# A nanobody against a bacterial RidA family protein

The binder covers a patch of a bacterial RidA family protein where helices meet loops. The helical side presents glycine and alanine alongside leucine, valine, glutamate and arginine, while the loops add prolines, aspartates and exposed backbone.

Target sequence: MSHHLEYVHGAGDDPRYNMPYTPAIKVHSGKLVYLAGVTAAPIYHSHPHVPAEFDGIPTDPGAQAELTMRNLRNVLRAAGGDLDDVVELTRFIVDLDKNQDAINAVMARHLGTHRPASTSVEVVRLATDPRLVLELAAVAAVPA

Starting nanobody (VHH) sequence: EVQLVESGGGLVQAGGSLRLSCVASGITIENQVMAWYRQPPGNERDWVATIDGDYTLLADSVKGRFTVSRDNAKNTLYLQMNSLEPEDTATYYCWDYDNVIWGQGTLVTVSS

The two are predicted to dock like this:
Amino acid sequence: MSHHLEYVHGAGDDPRYNMPYTPAIKVHSGKLVYLAGVTAAPIYHSHPHVPAEFDGIPTDPGAQAELTMRNLRNVLRAAGGDLDDVVELTRFIVDLDKNQDAINAVMARHLGTHRPASTSVEVVRLATDPRLVLELAAVAAVPA
Amino acid sequence: EVQLVESGGGLVQAGGSLRLSCVASGITIENQVMAWYRQPPGNERDWVATIDGDYTLLADSVKGRFTVSRDNAKNTLYLQMNSLEPEDTATYYCWDYDNVIWGQGTLVTVSS
């Protein structure tokens, strides 16, 4: 666990419950990094969009989550950090009831024991390509 | 130049097995996210399997029958297909996520 971050629980955590997020994270030091939204689409792609560049987006939500987490980790590493430095995640999920279990399993594997503060909402569609079912907005605090 | 070349397709009886290969040149696949897709005749391209490092994920329709793997020394991606069914008939494509590169495809025909 990153020592520059402190998990904050209300009246203390309750081990009866599996909590995939922490209610709050206190940042003691480091530099804030605000990430653009990350999906299963390649991070760099043409603008205006060229549809063929998105043909390899898998329809499977687990496969999309794998690509999304790989892209997230790559951006964090370019900023000098890693997934353990993520403070806050917002998850935008298409067809939440159908897709969330596969997404949750993949994200849990990548995050290990780290529990960013997190919000999840269902959305009608995501902007880059209609196949996308997951987008992550993230804030990290990277140690100096 | 980056190239992906699939091989190993052919005609096989239902219940049989095939192993597809995808040989990469111009890149080292060890650090890439690699995938297999298939396109049944007259249909859209469907995702089959993904490999990222040692992590693999398979489509529900092929779980328990197909395995994806790679041999980094040979720079080759594999798809082992067992217990083949007529519904598995398709052109199979290798895909490199990071370079956005498709192979040419290899045809698998499963006869009843």

All structures and outcomes here come from computation, and none has been measured. Residues are numbered sequentially along each chain, without an antibody numbering scheme. Each design is built on and compared with the baseline, the best design up to that point.

## 1. Position 31

Arginine in place of the binder's Asn31, in CDR1, is predicted to be affinity-neutral. Both residues hydrogen-bond to target Arg70 through the backbone, which may explain why such a different side chain matters so little. The starting design remains the baseline.

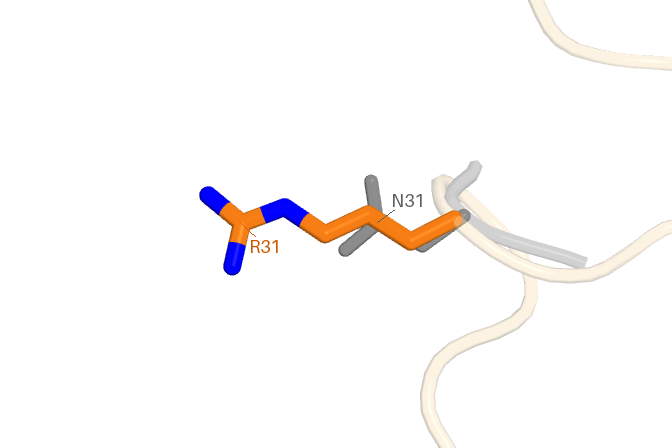
Arginine in place of Asn31, with the old side chain gray and the new one orange; target residues, blue in these close-ups, are too distant to appear here. Dashes in these pictures mark polar contacts in a single prediction; a bond that most other predictions lack is treated as absent in the text.

## 2. Positions 97 and 98

With histidine in place of Tyr97 and glycine in place of Asp98, both in CDR3, the predicted association deteriorates. In the baseline, Tyr97 hydrogen-bonds to target Asn71 and the backbone of Ala40 and Ala41, and rests against Ala40, Pro42 and Leu67. Asp98 forms a salt bridge with target Arg70.

The variant cannot be placed reliably on the target. Glycine removes the charge and may loosen the loop, while histidine has less reach than tyrosine, so either could be responsible. Neither is kept.

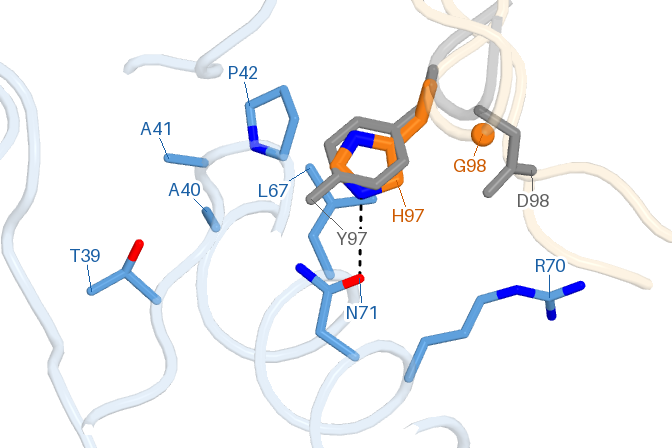
Histidine in place of Tyr97 and glycine in place of Asp98, with target Ala40, Pro42, Leu67, Arg70 and Asn71.

## 3. Positions 31, 55 and 57

Valine in place of Asn31, with arginine in place of Tyr55 and tyrosine in place of Leu57 in CDR2, gives poorer predicted binding. Val31 retains the backbone bond to target Arg70. Tyr55 lies against target Glu66 and Arg109, whereas Arg55 touches only Arg109 and puts like charges close together. Tyr57 trades leucine's contact with target Gly62 and Ala63 for packing and a hydrogen bond at Glu66.

Repulsion and the loss of nonpolar contact are both plausible costs, though this design cannot separate them. The baseline stands.

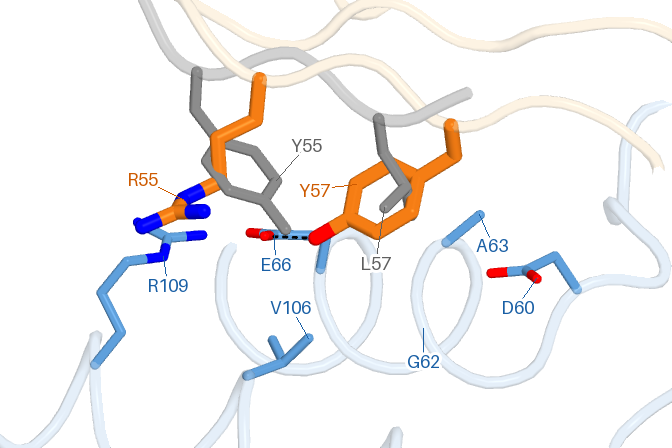
Tyrosine in place of Leu57 and arginine in place of Tyr55, with target Gly62, Ala63, Glu66 and Arg109.

## 4. Position 52

The variant with glutamate in place of Asp52, in CDR2, is impaired in predicted binding. Asp52 sits near the like charge of target Glu66. The longer glutamate instead lies against target Arg70 and forms a salt bridge with it, and binder Val100 gains contact with target Pro42. These changes look favorable and do not explain the result. Asp52 stays.

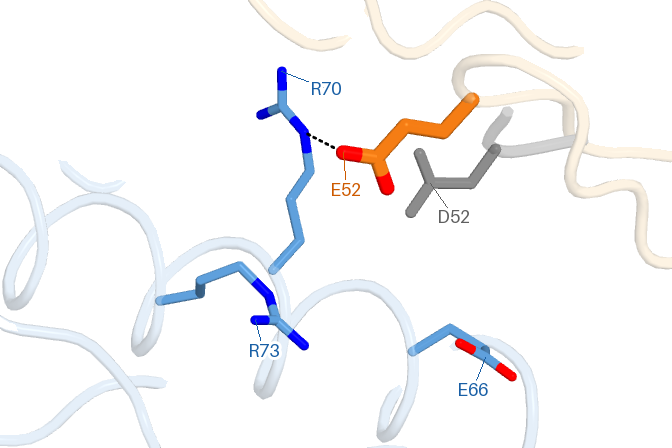
Glutamate in place of Asp52, with target Glu66, Arg70 and Arg73.

## 5. Position 52

Leucine in place of Asp52 is predicted to reduce affinity. It removes the negative charge beside target Glu66, but no dependable binding geometry emerges. A hydrophobic group may be ill suited to the charged surroundings of Glu66 and Arg70. Since glutamate also falls short, both length and polarity may matter, and aspartate is retained.

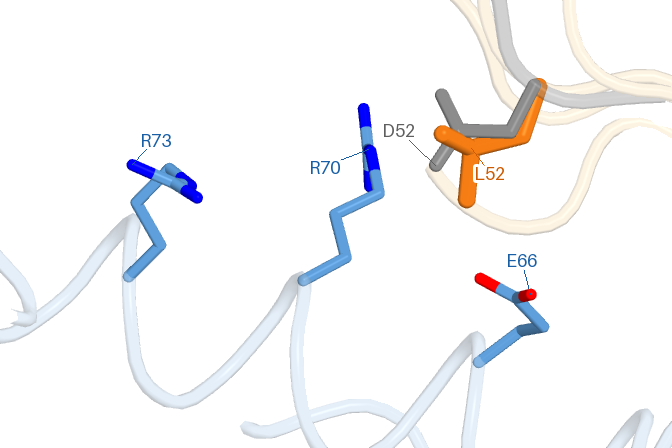
Leucine in place of Asp52, with target Glu66, Arg70 and Arg73.

## 6. Positions 32 and 100

With methionine in place of Gln32 in CDR1 and phenylalanine in place of Val100 in CDR3, the modelled association seems to hold. Both residues at position 32 only graze target Arg70. Val100 brushes target Pro42 and Glu53, while the larger phenylalanine settles against both and reaches His45. The extra contact brings no clear net benefit, and neither substitution is adopted.

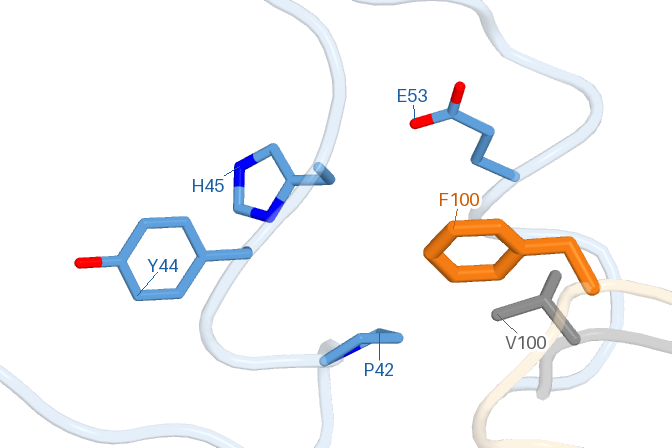
Phenylalanine in place of Val100, with target Pro42, Tyr44, His45 and Glu53.

## 7. Position 33

Alanine in place of Val33, in CDR1, yields improved predicted binding. Valine touches target Leu67 and Arg70, and alanine keeps only the Arg70 contact. Its neighbors gain, however: binder Asp52 now rests against Arg70, and Tyr97 adds packing with target Ala41 and Asn71. Trimming the branched side chain probably lets the surrounding loops seat more closely. This design becomes the baseline.

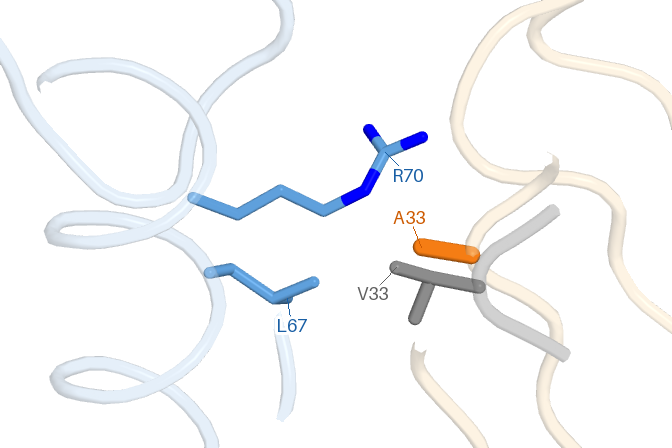
Alanine in place of Val33, with target Leu67 and Arg70.

## 8. Position 98

In predicted binding, the variant with leucine in place of Asp98 is severely impaired. Leucine is similar in shape to aspartate but cannot form its salt bridge with target Arg70, and the position of the binder becomes uncertain. As the only substitution in this design, it points to that charge pair as an anchor of the interface. Asp98 stays.

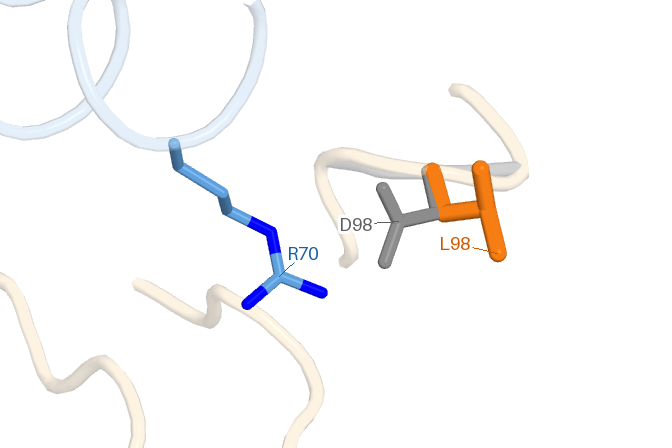
Leucine in place of Asp98, with target Arg70.

## 9. Positions 95 and 97

Asparagine in place of Trp95 and phenylalanine in place of Tyr97, both in CDR3, are together predicted to be strongly affinity-reducing. Trp95 covers target Gly56, where the absence of a side chain lets a flat ring approach the backbone. Asparagine offers far less surface, and phenylalanine lacks the hydroxyl that tyrosine can use for hydrogen bonding near target Ala40, Ala41 and Asn71. The model finds no convincing placement, leaving the share of each substitution unknown. Both are dropped.

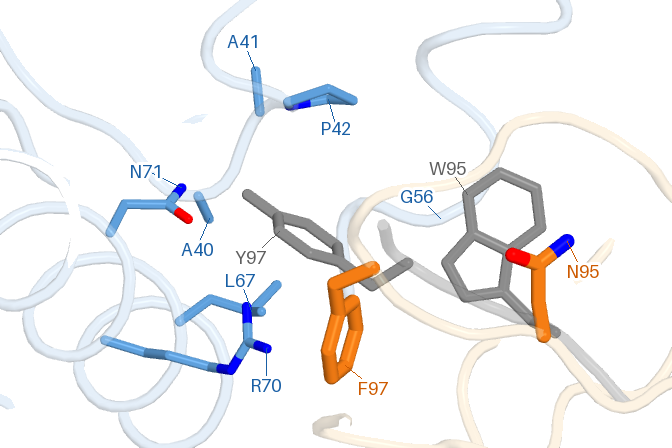
Phenylalanine in place of Tyr97 and asparagine in place of Trp95, with target Ala40, Ala41, Gly56, Leu67 and Asn71.

## 10. Positions 55, 57 and 98

With asparagine in place of Tyr55, isoleucine in place of Leu57 and arginine in place of Asp98, the predicted association deteriorates sharply. The original CDR2 residues cover target Gly62, Ala63, Glu66 and Arg109, and the variant yields no trustworthy complex to compare. Arg98 would confront target Arg70 with a like charge. Design 8 makes that the leading suspect, although the CDR2 substitutions may contribute. The baseline is unchanged.

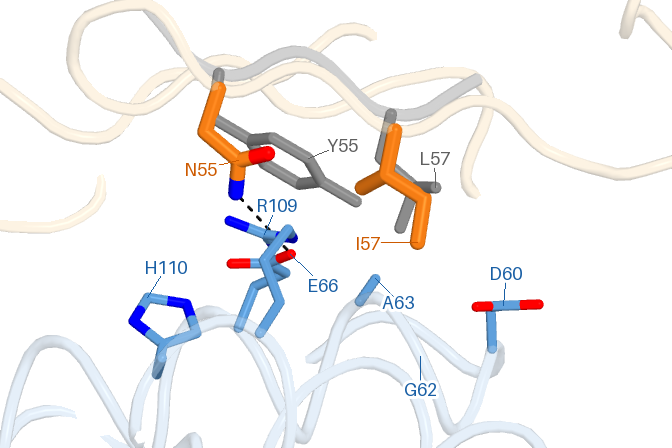
Isoleucine in place of Leu57 and asparagine in place of Tyr55, with target Gly62, Ala63, Glu66 and Arg109.

## 11. Position 97

Asparagine in place of Tyr97 leaves predicted binding essentially unaffected. Tyrosine's hydrogen bonds and its packing with target Ala40, Ala41, Pro42 and Asn71 disappear, and only the Leu67 contact remains. Those interactions apparently add little net value, perhaps because burying polar groups has its own cost. This shifts suspicion in designs 2 and 9 toward positions 98 and 95, without proving the case. Tyr97 remains in the baseline.

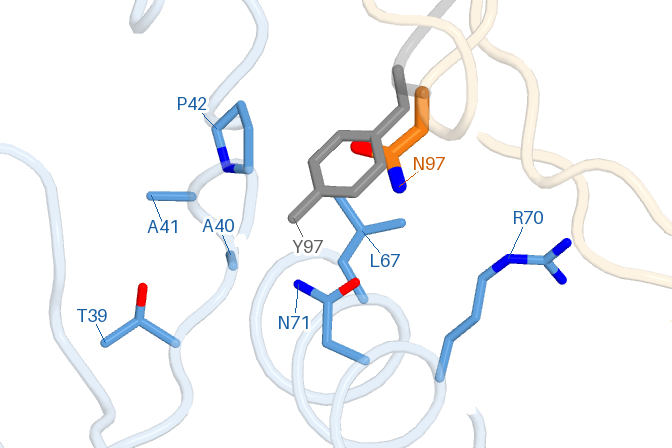
Asparagine in place of Tyr97, with target Ala40, Ala41, Pro42, Leu67 and Asn71.

## 12. Positions 33 and 52

The variant with glycine in place of Ala33 and serine in place of Asp52 is heavily impaired in predicted binding. In the baseline both residues touch target Arg70, and Asp52 also forms a salt bridge with it while lying against Glu66. The substitutions remove a methyl group and a charge, and the binder has no well-defined placement. Weakened support around Arg70 is a likely cause, but the two effects cannot be separated. Neither is kept.

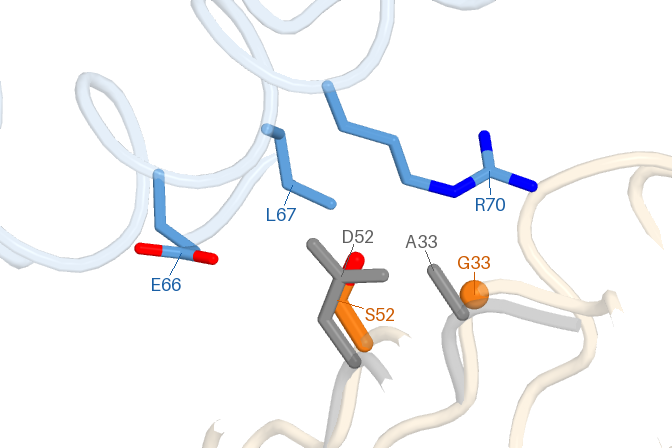
Serine in place of Asp52 and glycine in place of Ala33, with target Glu66, Leu67 and Arg70.

## 13. Positions 28, 31 and 57

Aspartate in place of both Thr28 and Asn31 in CDR1, with phenylalanine in place of Leu57, is predicted to be affinity-enhancing. Position 28 makes no lasting target contact before or after, and Asp31 preserves the backbone bond to target Arg70. Phe57 keeps leucine's contacts with target Gly62 and Ala63 and extends to Glu66 and Val106. Meanwhile, binder Asp52 loses its packing with Arg70, and Tyr55 its packing with Glu66.

A flat ring over small helical residues is an attractive explanation, but the added negative charges could also help near Arg70. All three substitutions enter the baseline.

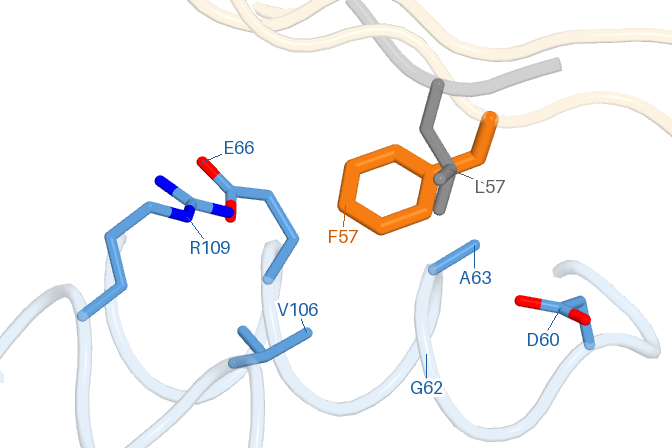
Phenylalanine in place of Leu57, with target Gly62, Ala63, Glu66 and Val106.

## 14. Positions 55 and 97

With valine in place of Tyr55 and asparagine in place of Tyr97, the modelled association seems to improve. Val55 maintains the contact with target Arg109 using a smaller side chain. Asn97 again gives up tyrosine's hydrogen bonds and touches only target Leu67.

No added contact accounts for the gain. The neutral result of design 11 hints at valine as the source, but that test used a different baseline. Both substitutions are carried forward.

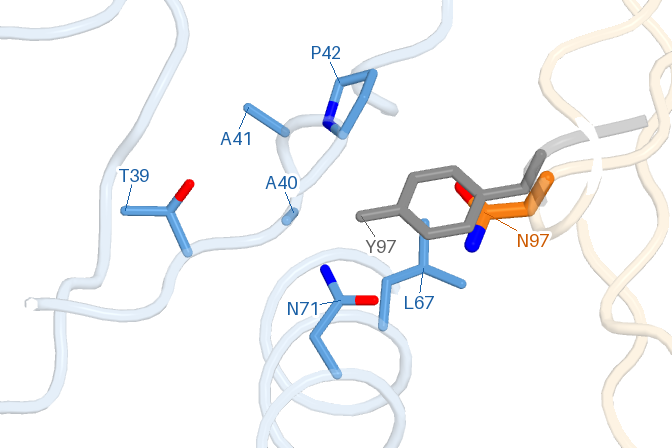
Asparagine in place of Tyr97, with target Ala40, Ala41, Pro42, Leu67 and Asn71.

## 15. Positions 33, 97 and 98

Tryptophan in place of Ala33, leucine in place of Asn97 and glutamate in place of Asp98 give much poorer predicted binding. Trp33 and Leu97 each touch target Leu67 and Arg70, but the binder shifts, and Glu98 holds no stable contact where aspartate paired with Arg70. Binder Trp95, Val100 and Trp102 lose their contacts with target Gly56, Pro42 and Asp55, respectively. Binder Lys63 gains a salt bridge with target Asp60, while binder Glu44 approaches the like charge of Asp55.

The added bulk may push the binder out of position, although no single substitution can be blamed. None is adopted.

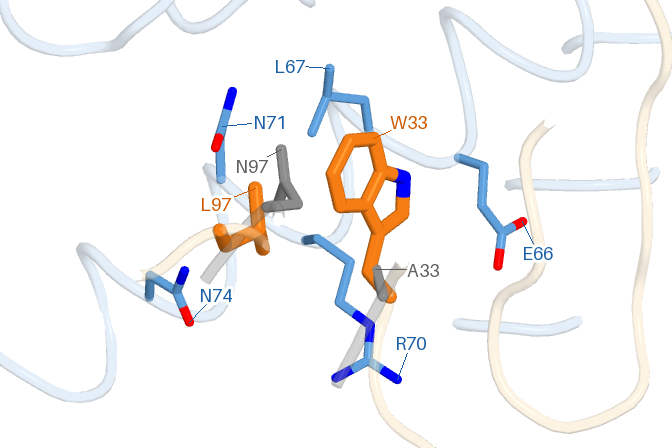
Leucine in place of Asn97 and tryptophan in place of Ala33, with the old binder overlaid on the new pose, beside target Glu66, Leu67, Arg70 and Asn71.

## What the predictions favor

Design 14 is the best overall, with a confidently modelled interface and predicted binding far better than that of the start. It differs from the start at Asp28, Asp31, Ala33, Val55, Phe57 and Asn97.

Final sequence: EVQLVESGGGLVQAGGSLRLSCVASGIDIEDQAMAWYRQPPGNERDWVATIDGDVTFLADSVKGRFTVSRDNAKNTLYLQMNSLEPEDTATYYCWDNDNVIWGQGTLVTVSS

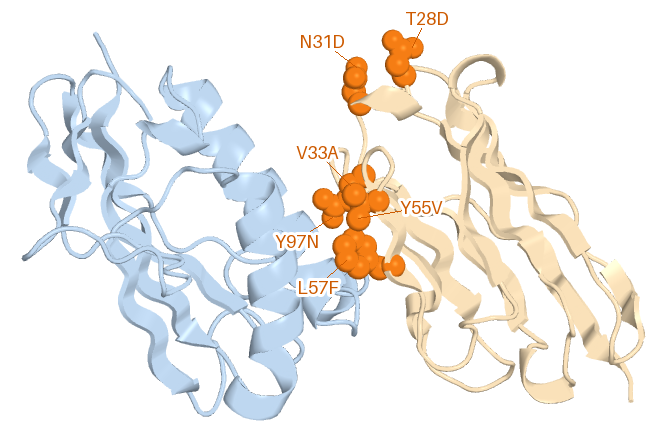
The final complex, with the target pale blue, the binder pale orange and the side chains that differ from the start as orange spheres.

The predictions favor a binder organized around target Arg70, with aspartates at binder positions 52 and 98 forming salt bridges and alanine fitting beside it at 33. Position 31 contributes through its backbone and tolerates a different side chain. Phenylalanine at 57 covers target Gly62, Ala63 and Val106, and valine at 55 suffices against Arg109, though both are tested only in combination. Position 97 needs no ring, as asparagine serves against target Leu67.

Binder Tyr37, Trp47, Trp95 and Trp102 supply aromatic cover for the target stretch from Asp55 to Ala63. None is varied alone, so keeping them is the cautious choice.

The computed results argue most directly against leucine at 52 or 98 and against lengthening Asp52. Combined substitutions also caution against glycine or tryptophan at 33 and against positive charges facing target Arg70 or Arg109. Close fit and well-placed charge appear to matter more on this surface than additional contacts.